The target, biotin carboxyl carrier protein of Haemophilus influenzae acetyl-CoA carboxylase: MDIRKIKKLIELVEESGITELEVQEEEGTVRISRAAPVIAPAAVQYAAAPVVAPTPAAAPAQVPAAATTAPAASDELSGHLVRSPMVGTFYRSPSPEAKAFVEVGQSVKVGDALCIVEAMKMMNRIEADKAGVVKAILINDGNAVEFDEPLIVIE

The starting minibinder, 65 residues long: SPENRAAFRRAQKQAAALELATKEKTLKYLQDFDAKDGLPPKKYPIKVIVDFEKIALENGFQPPP

This is the structural model for those sequences.
């Protein structure tokens, strides 16, 4: 790929405000990404799995084993737990003035929106993965949640 | 609210338009560049990922506090 083409593609990415541009050609593929913010996601996500020699054996066991994820009460774990797919901020509605997606006691189907978890530049709409009735909502609006943290119980 | 959903849908349409415009602009540039070298127009598979959060905010989507 010619350096002049690469330079223009970089300028185009910056000018258009897109996150990533990938151009495939016969000799190879050029990918230009702006997804490397300050230090955060590479440092946070990748540094937890070290850059050079990640130790996959260090699976995520370190955090949830903090015991809060396995309360012996067990009855608060009855039913299907909808968990957060990422670290972020929990929101029950798409905006502060909007109605919540669901309420306790509301019937939901697979694919219904339940809440949003917002992280940095991403808003992840959490959808029901099982049909049922919302038994409980475990996190308050505006509170931080961790990866794989239980959010909503569906029975 | 309907207003926030409308803002979200406008953002989806704008993101799709930006993706398409960027793909078209990139393709045109690459083909023009190849033409200067005397090459025929080529197909370039192009993938674009947009900053949807930025677009949503610009369209009035209000993320929860």
């Amino acid at each position: 790929m010619d350096i002049r083409k690469i330079k223009k593609l970089i300028e185009l990415v910056e000018e258009s405000g897109i996150t990533e541009l990938e151009v495939q050609e016969e000799e190879g593929t050029v990918r230009i990404s702006r997804a490397a913010p300050v230090i955060a996601p590479a440092a946070v996500q990748y540094a937890a799995a070290p850059v050079v020699a990640p130790t996959p054996a260090a699976a995520p066991a370190q955090v949830p084993a903090a015991a809060t994820t396995a309360p012996a009460a067990s009855d608060e774990l009855s039913g299907h737990l909808v968990r957060s797919p990422m670290v972020g901020t929990f929101y029950r509605s798409p905006s502060p003035e909007a109605k919540a997606f669901v309420e306790v006691g509301q019937s939901v189907k697979v694919g219904d929106a339940l809440c949003i978890v917002e992280a940095m530049k991403m808003m992840n709409r959490i959808e029901a993965d099982k049909a049922g009735v919302v038994k409980a909502i475990l996190i308050n609006d505006g509170n931080a949640v961790e990866f794989d943290e239980p959010l909503i119980v569906i029975e | 609210s309907p207003e926030n959903r409308a803002a979200f849908r406008r953002a989806q349409k704008q993101a799709a338009a930006l993706e398409l415009a960027t793909k078209e602009k990139t393709l045109k540039y690459l083909q023009d560049f190849d033409a200067k070298d005397g090459l025929p127009p080529k197909k370039y598979p192009i993938k674009v990922i947009v900053d949807f959060e930025k677009i949503a905010l610009e369209n009035g989507f209000q993320p929860p506090p």

The binder's first helix lies against target R4, K5, K8, L12 and I18, a mix of basic and hydrophobic residues. Its strand and the preceding loop pair with the backbone of target T19, E20, E22 and Q24, while its second helix meets target M120 and K121. All structures and binding effects here come from computation, so they are plausible estimates rather than measurements. Each step mutates the reference, the best binder so far.

What do Y29E, I49T and E53D do together? Predicted binding is essentially unchanged, so the start remains the reference. In a shifted pose, binder E29 adds contact with target L12 and binder T49 keeps the strand pairing, but binder D53 leaves target M120 and K121.

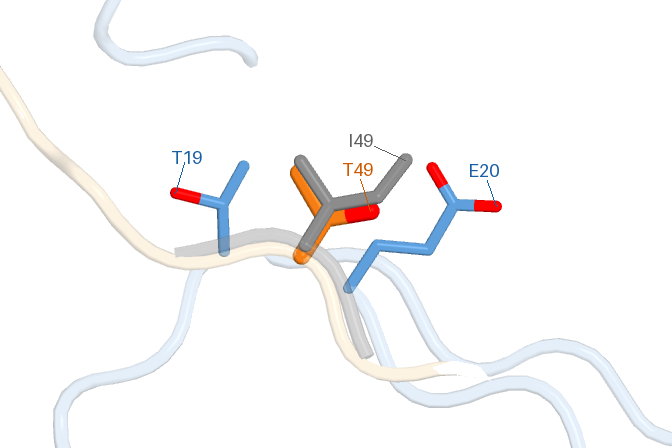
I49T beside target T19 and E20, with the old side chain gray and overlaid on the new pose, the new one orange and target residues blue. Only one of the repeated predictions is pictured each time, with dashes for its possible hydrogen bonds; only those that persist from model to model count as bonds in the text.

How does the binder fare with N4V, K25Y, F33E and P63K? The predicted effect is neutral. On the first helix, Y25 gains a hydrogen bond to target K8, while E33 loses the old ring's packing against target D2 and R4. Gain and loss may cancel.

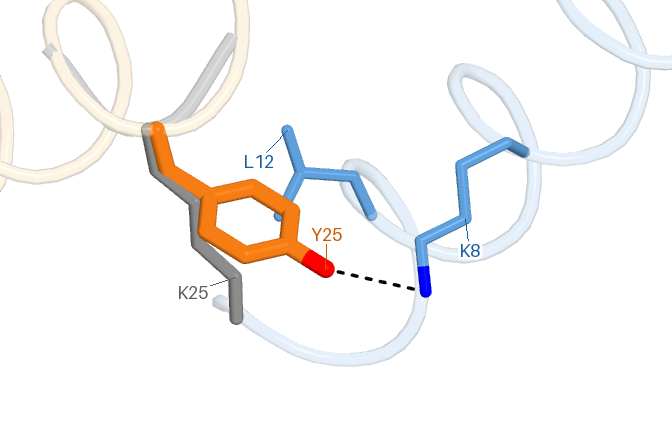
K25Y with target K8 and L12.

What follows from N4S, P45K, E53Y and P63L? Predicted binding stays about level. Binder K45 retains the backbone hydrogen bond to target Q24. Binder Y53 loses target M120 and K121, perhaps offset by binder L63 finding hydrophobic target L77 and L138.

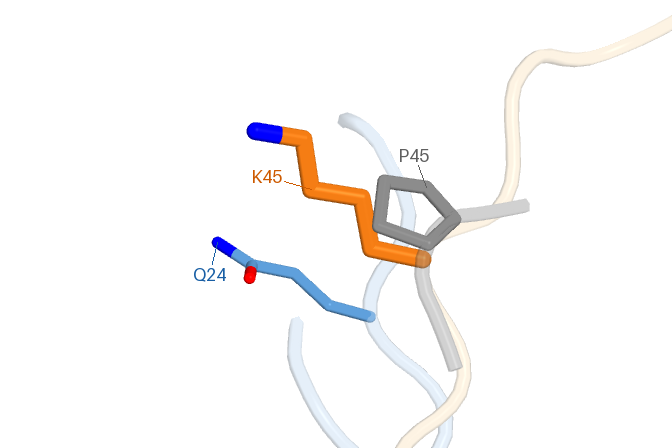
P45K with target Q24.

What about E3S, K47R, E53Y and Q62K? This is a poorer predicted binder, and the mutations are dropped. It cannot be placed reliably on the target, so contacts offer no explanation.

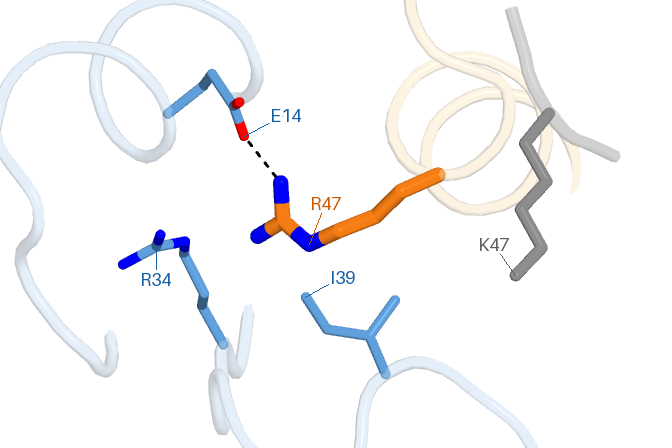
K47R overlaid on the new pose, with target E14, R34 and I39.

Do S1L, F33Y and V48Y help or hurt? The predicted effect is negative, and the binding position becomes uncertain. Tyrosine may be too bulky where binder V48 rests against target I18, though that mutation is not tested alone.

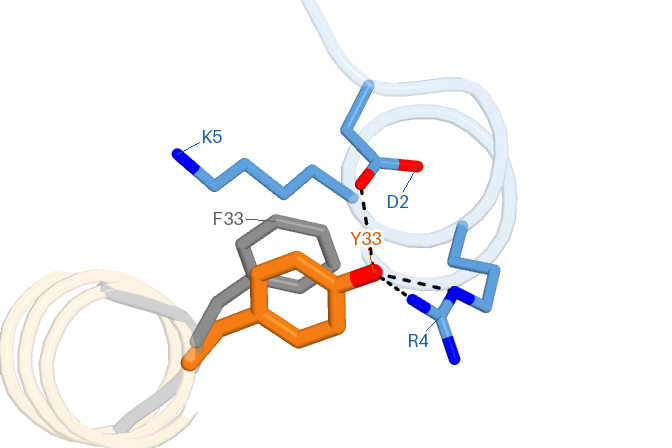
F33Y with target D2, R4 and K5.

Where do L20R, Y29F, K47R and I49R leave the design? Its predicted binding roughly matches the reference. Binder R47 hydrogen-bonds to the backbone of target S93 and S95, and binder R49 to that of target M120. Strand pairing persists, but binder T22 loses target I18, and the added contacts bring no net benefit.

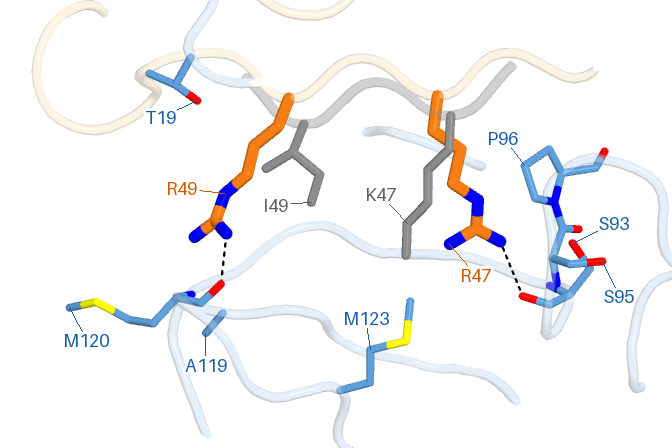
K47R and I49R with target T19, S93, S95, P96 and M120.

What happens with R9K, E19L, K47R and I49A? There is little predicted change, and the start is still the reference. Binder L19 reaches target Y91 as the pose moves. Even the small binder A49 stays paired with target T19 and E20, as expected for bonds made by the backbone.

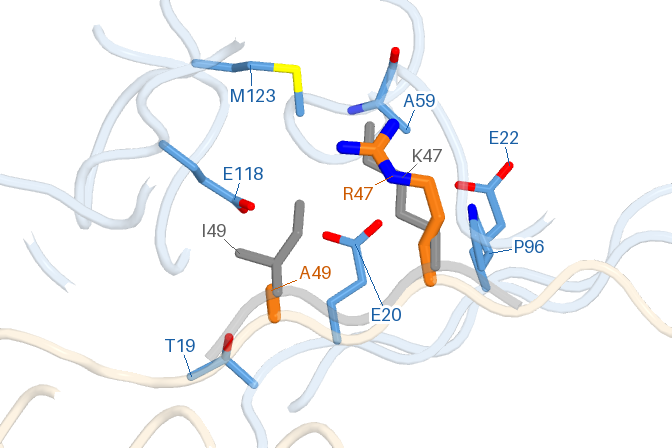
K47R and I49A with target T19, E20, E22, A59, P96 and M123.

How do Y29F, P45D, E53Y and Q62K compare? Their predicted effect is negative, with no dependable structure to explain it. E53Y and Q62K also occur together in the unfavorable fourth step, which casts suspicion on the pair without isolating either.

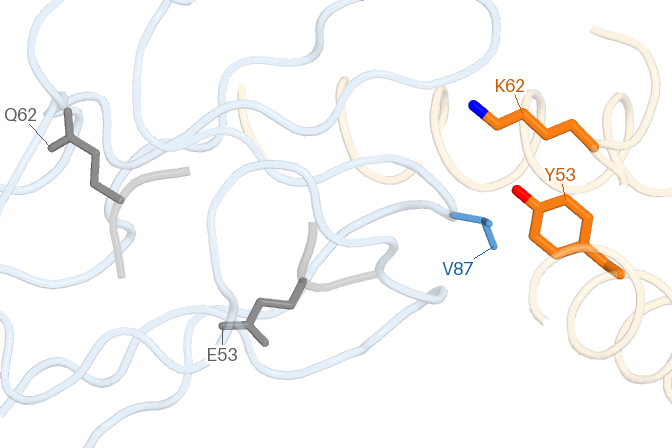
E53Y and Q62K overlaid on the new pose, with target V87.

What comes of A17E, E19I, Y29E and E53D? The result is a far better predicted binder and becomes the reference. Binder I19 lies against target E146, where the former glutamate may have been repelled. The pose shifts, settling binder F8 against hydrophobic target M86, A119 and M122, while binder D53 keeps contact with target M120. Y29E and E53D bring no gain alongside I49T in the first step, so E19I is a plausible but unproven contributor.

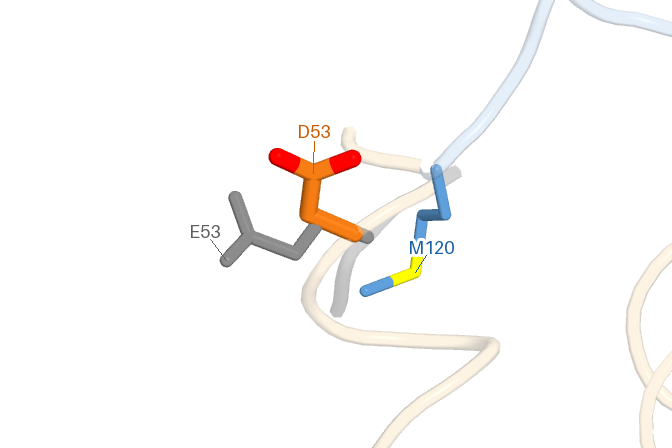
E53D with target M120.

Do R5E, P40G and K47R make a difference? The predicted effect is negligible, and none is kept. Binder positions 5 and 40 have no stable target partner, and arginine at 47 preserves the lysine's salt bridge to target E149.

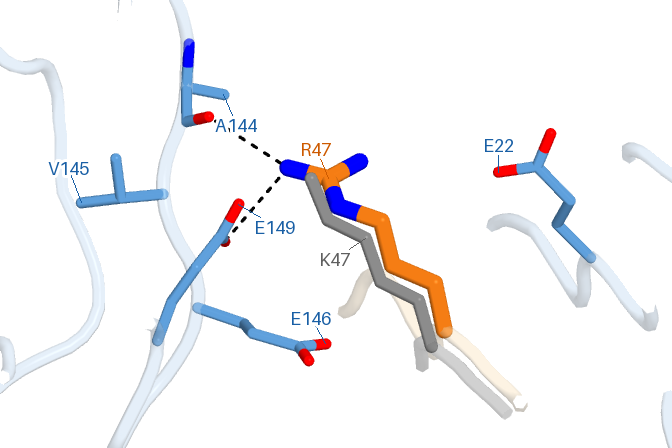
K47R with target E22, A144 and E149.

What is the effect of R5M, K25R, P45K and V50P? It is predicted to be positive, and this design becomes the reference. Binder M5 gains contact with target M122, and binder P50 sits against target V87, which the valine only grazes. Both nonpolar pairings may help. Binder R25 keeps the salt bridge to target E15 despite approaching target K8, and binder K45 holds target Q24 by the backbone alone.

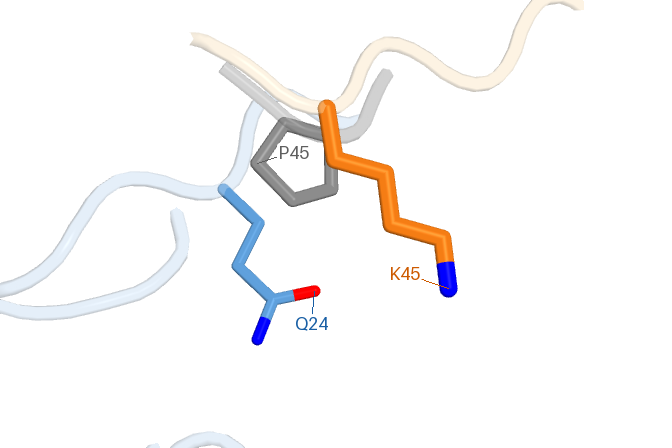
P45K beside target Q24.

Suppose the mutations are E29Y, K45P, K47R and P50V: what then? The design is a poorer predicted binder and is set aside. Binder position 50 trades target V87 for I18, and binder R25 loses its salt bridge to target E15. Either loss could matter, since the other mutated positions largely keep their partners.

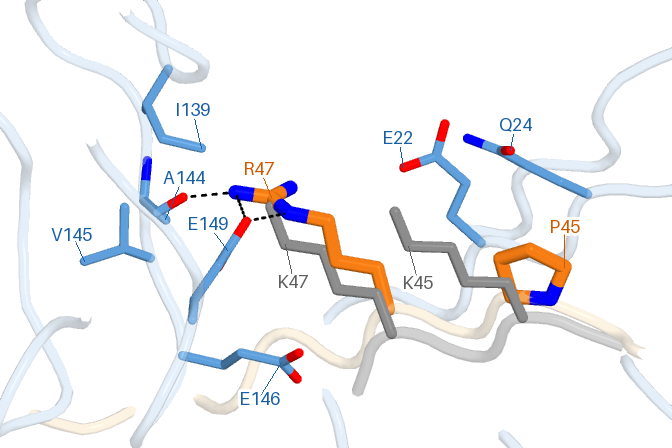
K47R and K45P with target E22, Q24, A144 and E149.

How does the reference respond to M5L, V48M and L57V? The predicted effect is negative. Binder L5 and V57 only brush target M122 and M120, respectively, suggesting that these shorter side chains lack reach. Binder M48 adds contact with target L21 but loses a backbone hydrogen bond to target E146.

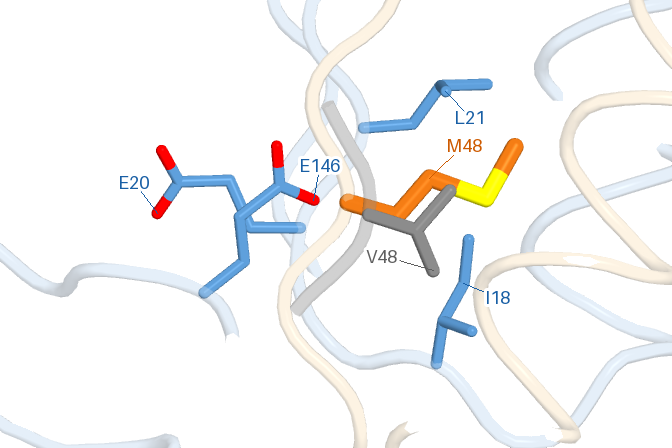
V48M with target I18, E20, L21 and E146.

What do K23H, E29F, Y44I and I46R bring? They give a far poorer predicted binder with no trustworthy placement. In the reference, binder K23 forms a salt bridge with target E146, binder Y44 hydrogen-bonds to target K5, and binder I46 touches target V23. Removing those polar partners and putting a charge beside the valine may all contribute.

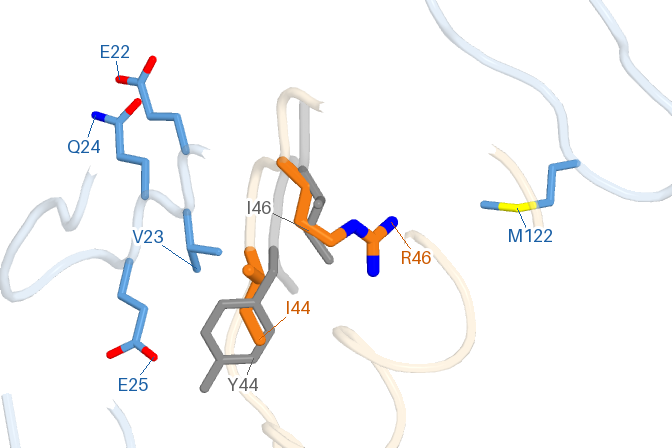
Y44I and I46R overlaid on the new pose, with target E22, V23, Q24 and E25.

Which way do I19Q, K45P and P50V move the design? The predicted effect is strongly negative, so the reference stands. Binder Q19 gains a hydrogen bond to target E146, but binder positions 50 and 12 both lose target V87, and binder F8 loses target M122. A looser fit on this hydrophobic patch is a possible cause.

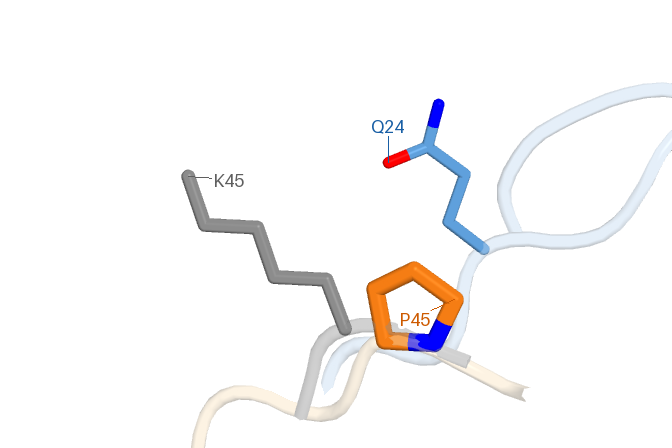
K45P with target Q24.

And what of I19Q, K45P and F61Y? The predicted effect is strongly positive, and all three enter the reference. Binder Y61 hydrogen-bonds to the backbone of target M120, presumably through its new hydroxyl, and binder Q19 to that of target F147. Binder E29 also gains a salt bridge to target K8. This design differs from the previous step's only at positions 50 and 61, so the contrast points to P50, Y61 or both.

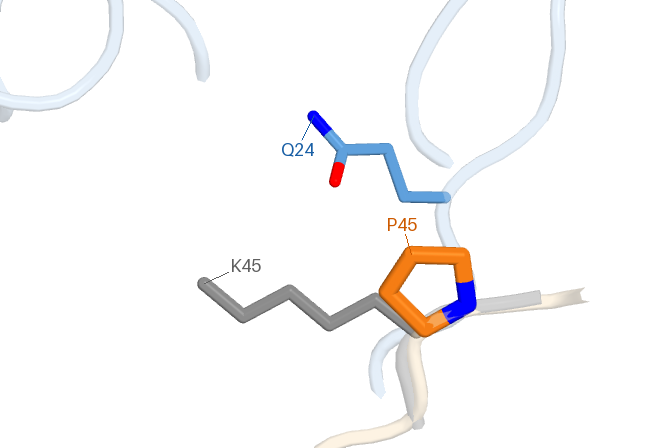
K45P beside target Q24.

What results from E29F, D37N, P45K and K47R? This is a poorer predicted binder, and the reference is retained. Binder F29 and N37 give up salt bridges to target K8 and R4, although N37 still makes a hydrogen bond. Binder R47 adds salt bridges to target E20 and E22, apparently too little to compensate.

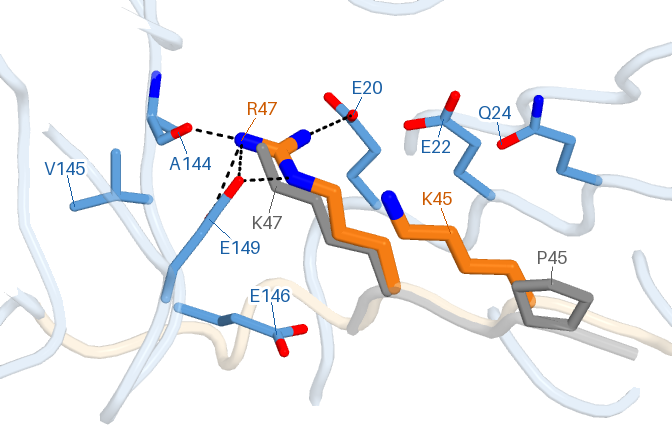
K47R and P45K with target E20, E22, Q24 and E149.

The best design overall comes from the sixteenth step. A far better predicted binder than the start, it carries R5M, A17E, E19Q, K25R, Y29E, V50P, E53D and F61Y: SPENMAAFRRAQKQAAELQLATKERTLKELQDFDAKDGLPPKKYPIKVIPDFDKIALENGYQPPP

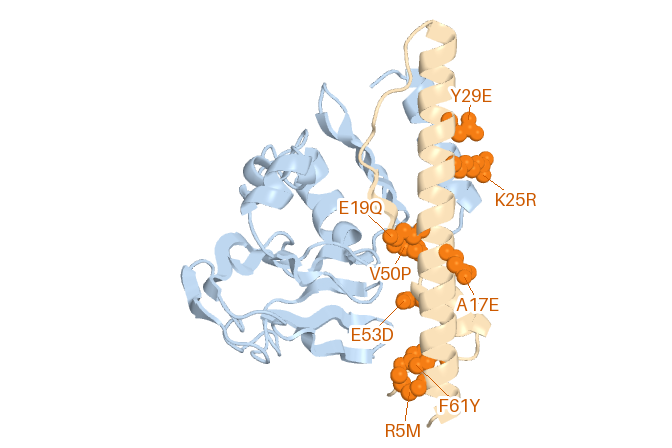
The final complex, with the target pale blue, the binder pale orange and side chains that differ from the start as orange spheres.

The predictions favor a binder that pairs its backbone with the target strand from T19 to Q24 and covers the hydrophobic patch of target M86, V87, A119, M120 and M122. Binder M5, F8, P50 and L57 supply nonpolar surface there, while Q12 and Y61 add hydrogen bonds to the target backbone. Around this core they favor matched charges: acidic binder residues at 29, 34 and 37 facing target K8, K5 and R4, and basic ones at 23, 25 and 47 facing target E146, E15 and E149. Binder position 19 appears to suit an uncharged side chain beside target E146.

The predictions disfavor designs that enlarge binder V48, shorten M5 and L57, put a charge at 46, return P50 to valine or neutralize E29 and D37. Because the mutations always come in groups, each of these preferences remains an inference.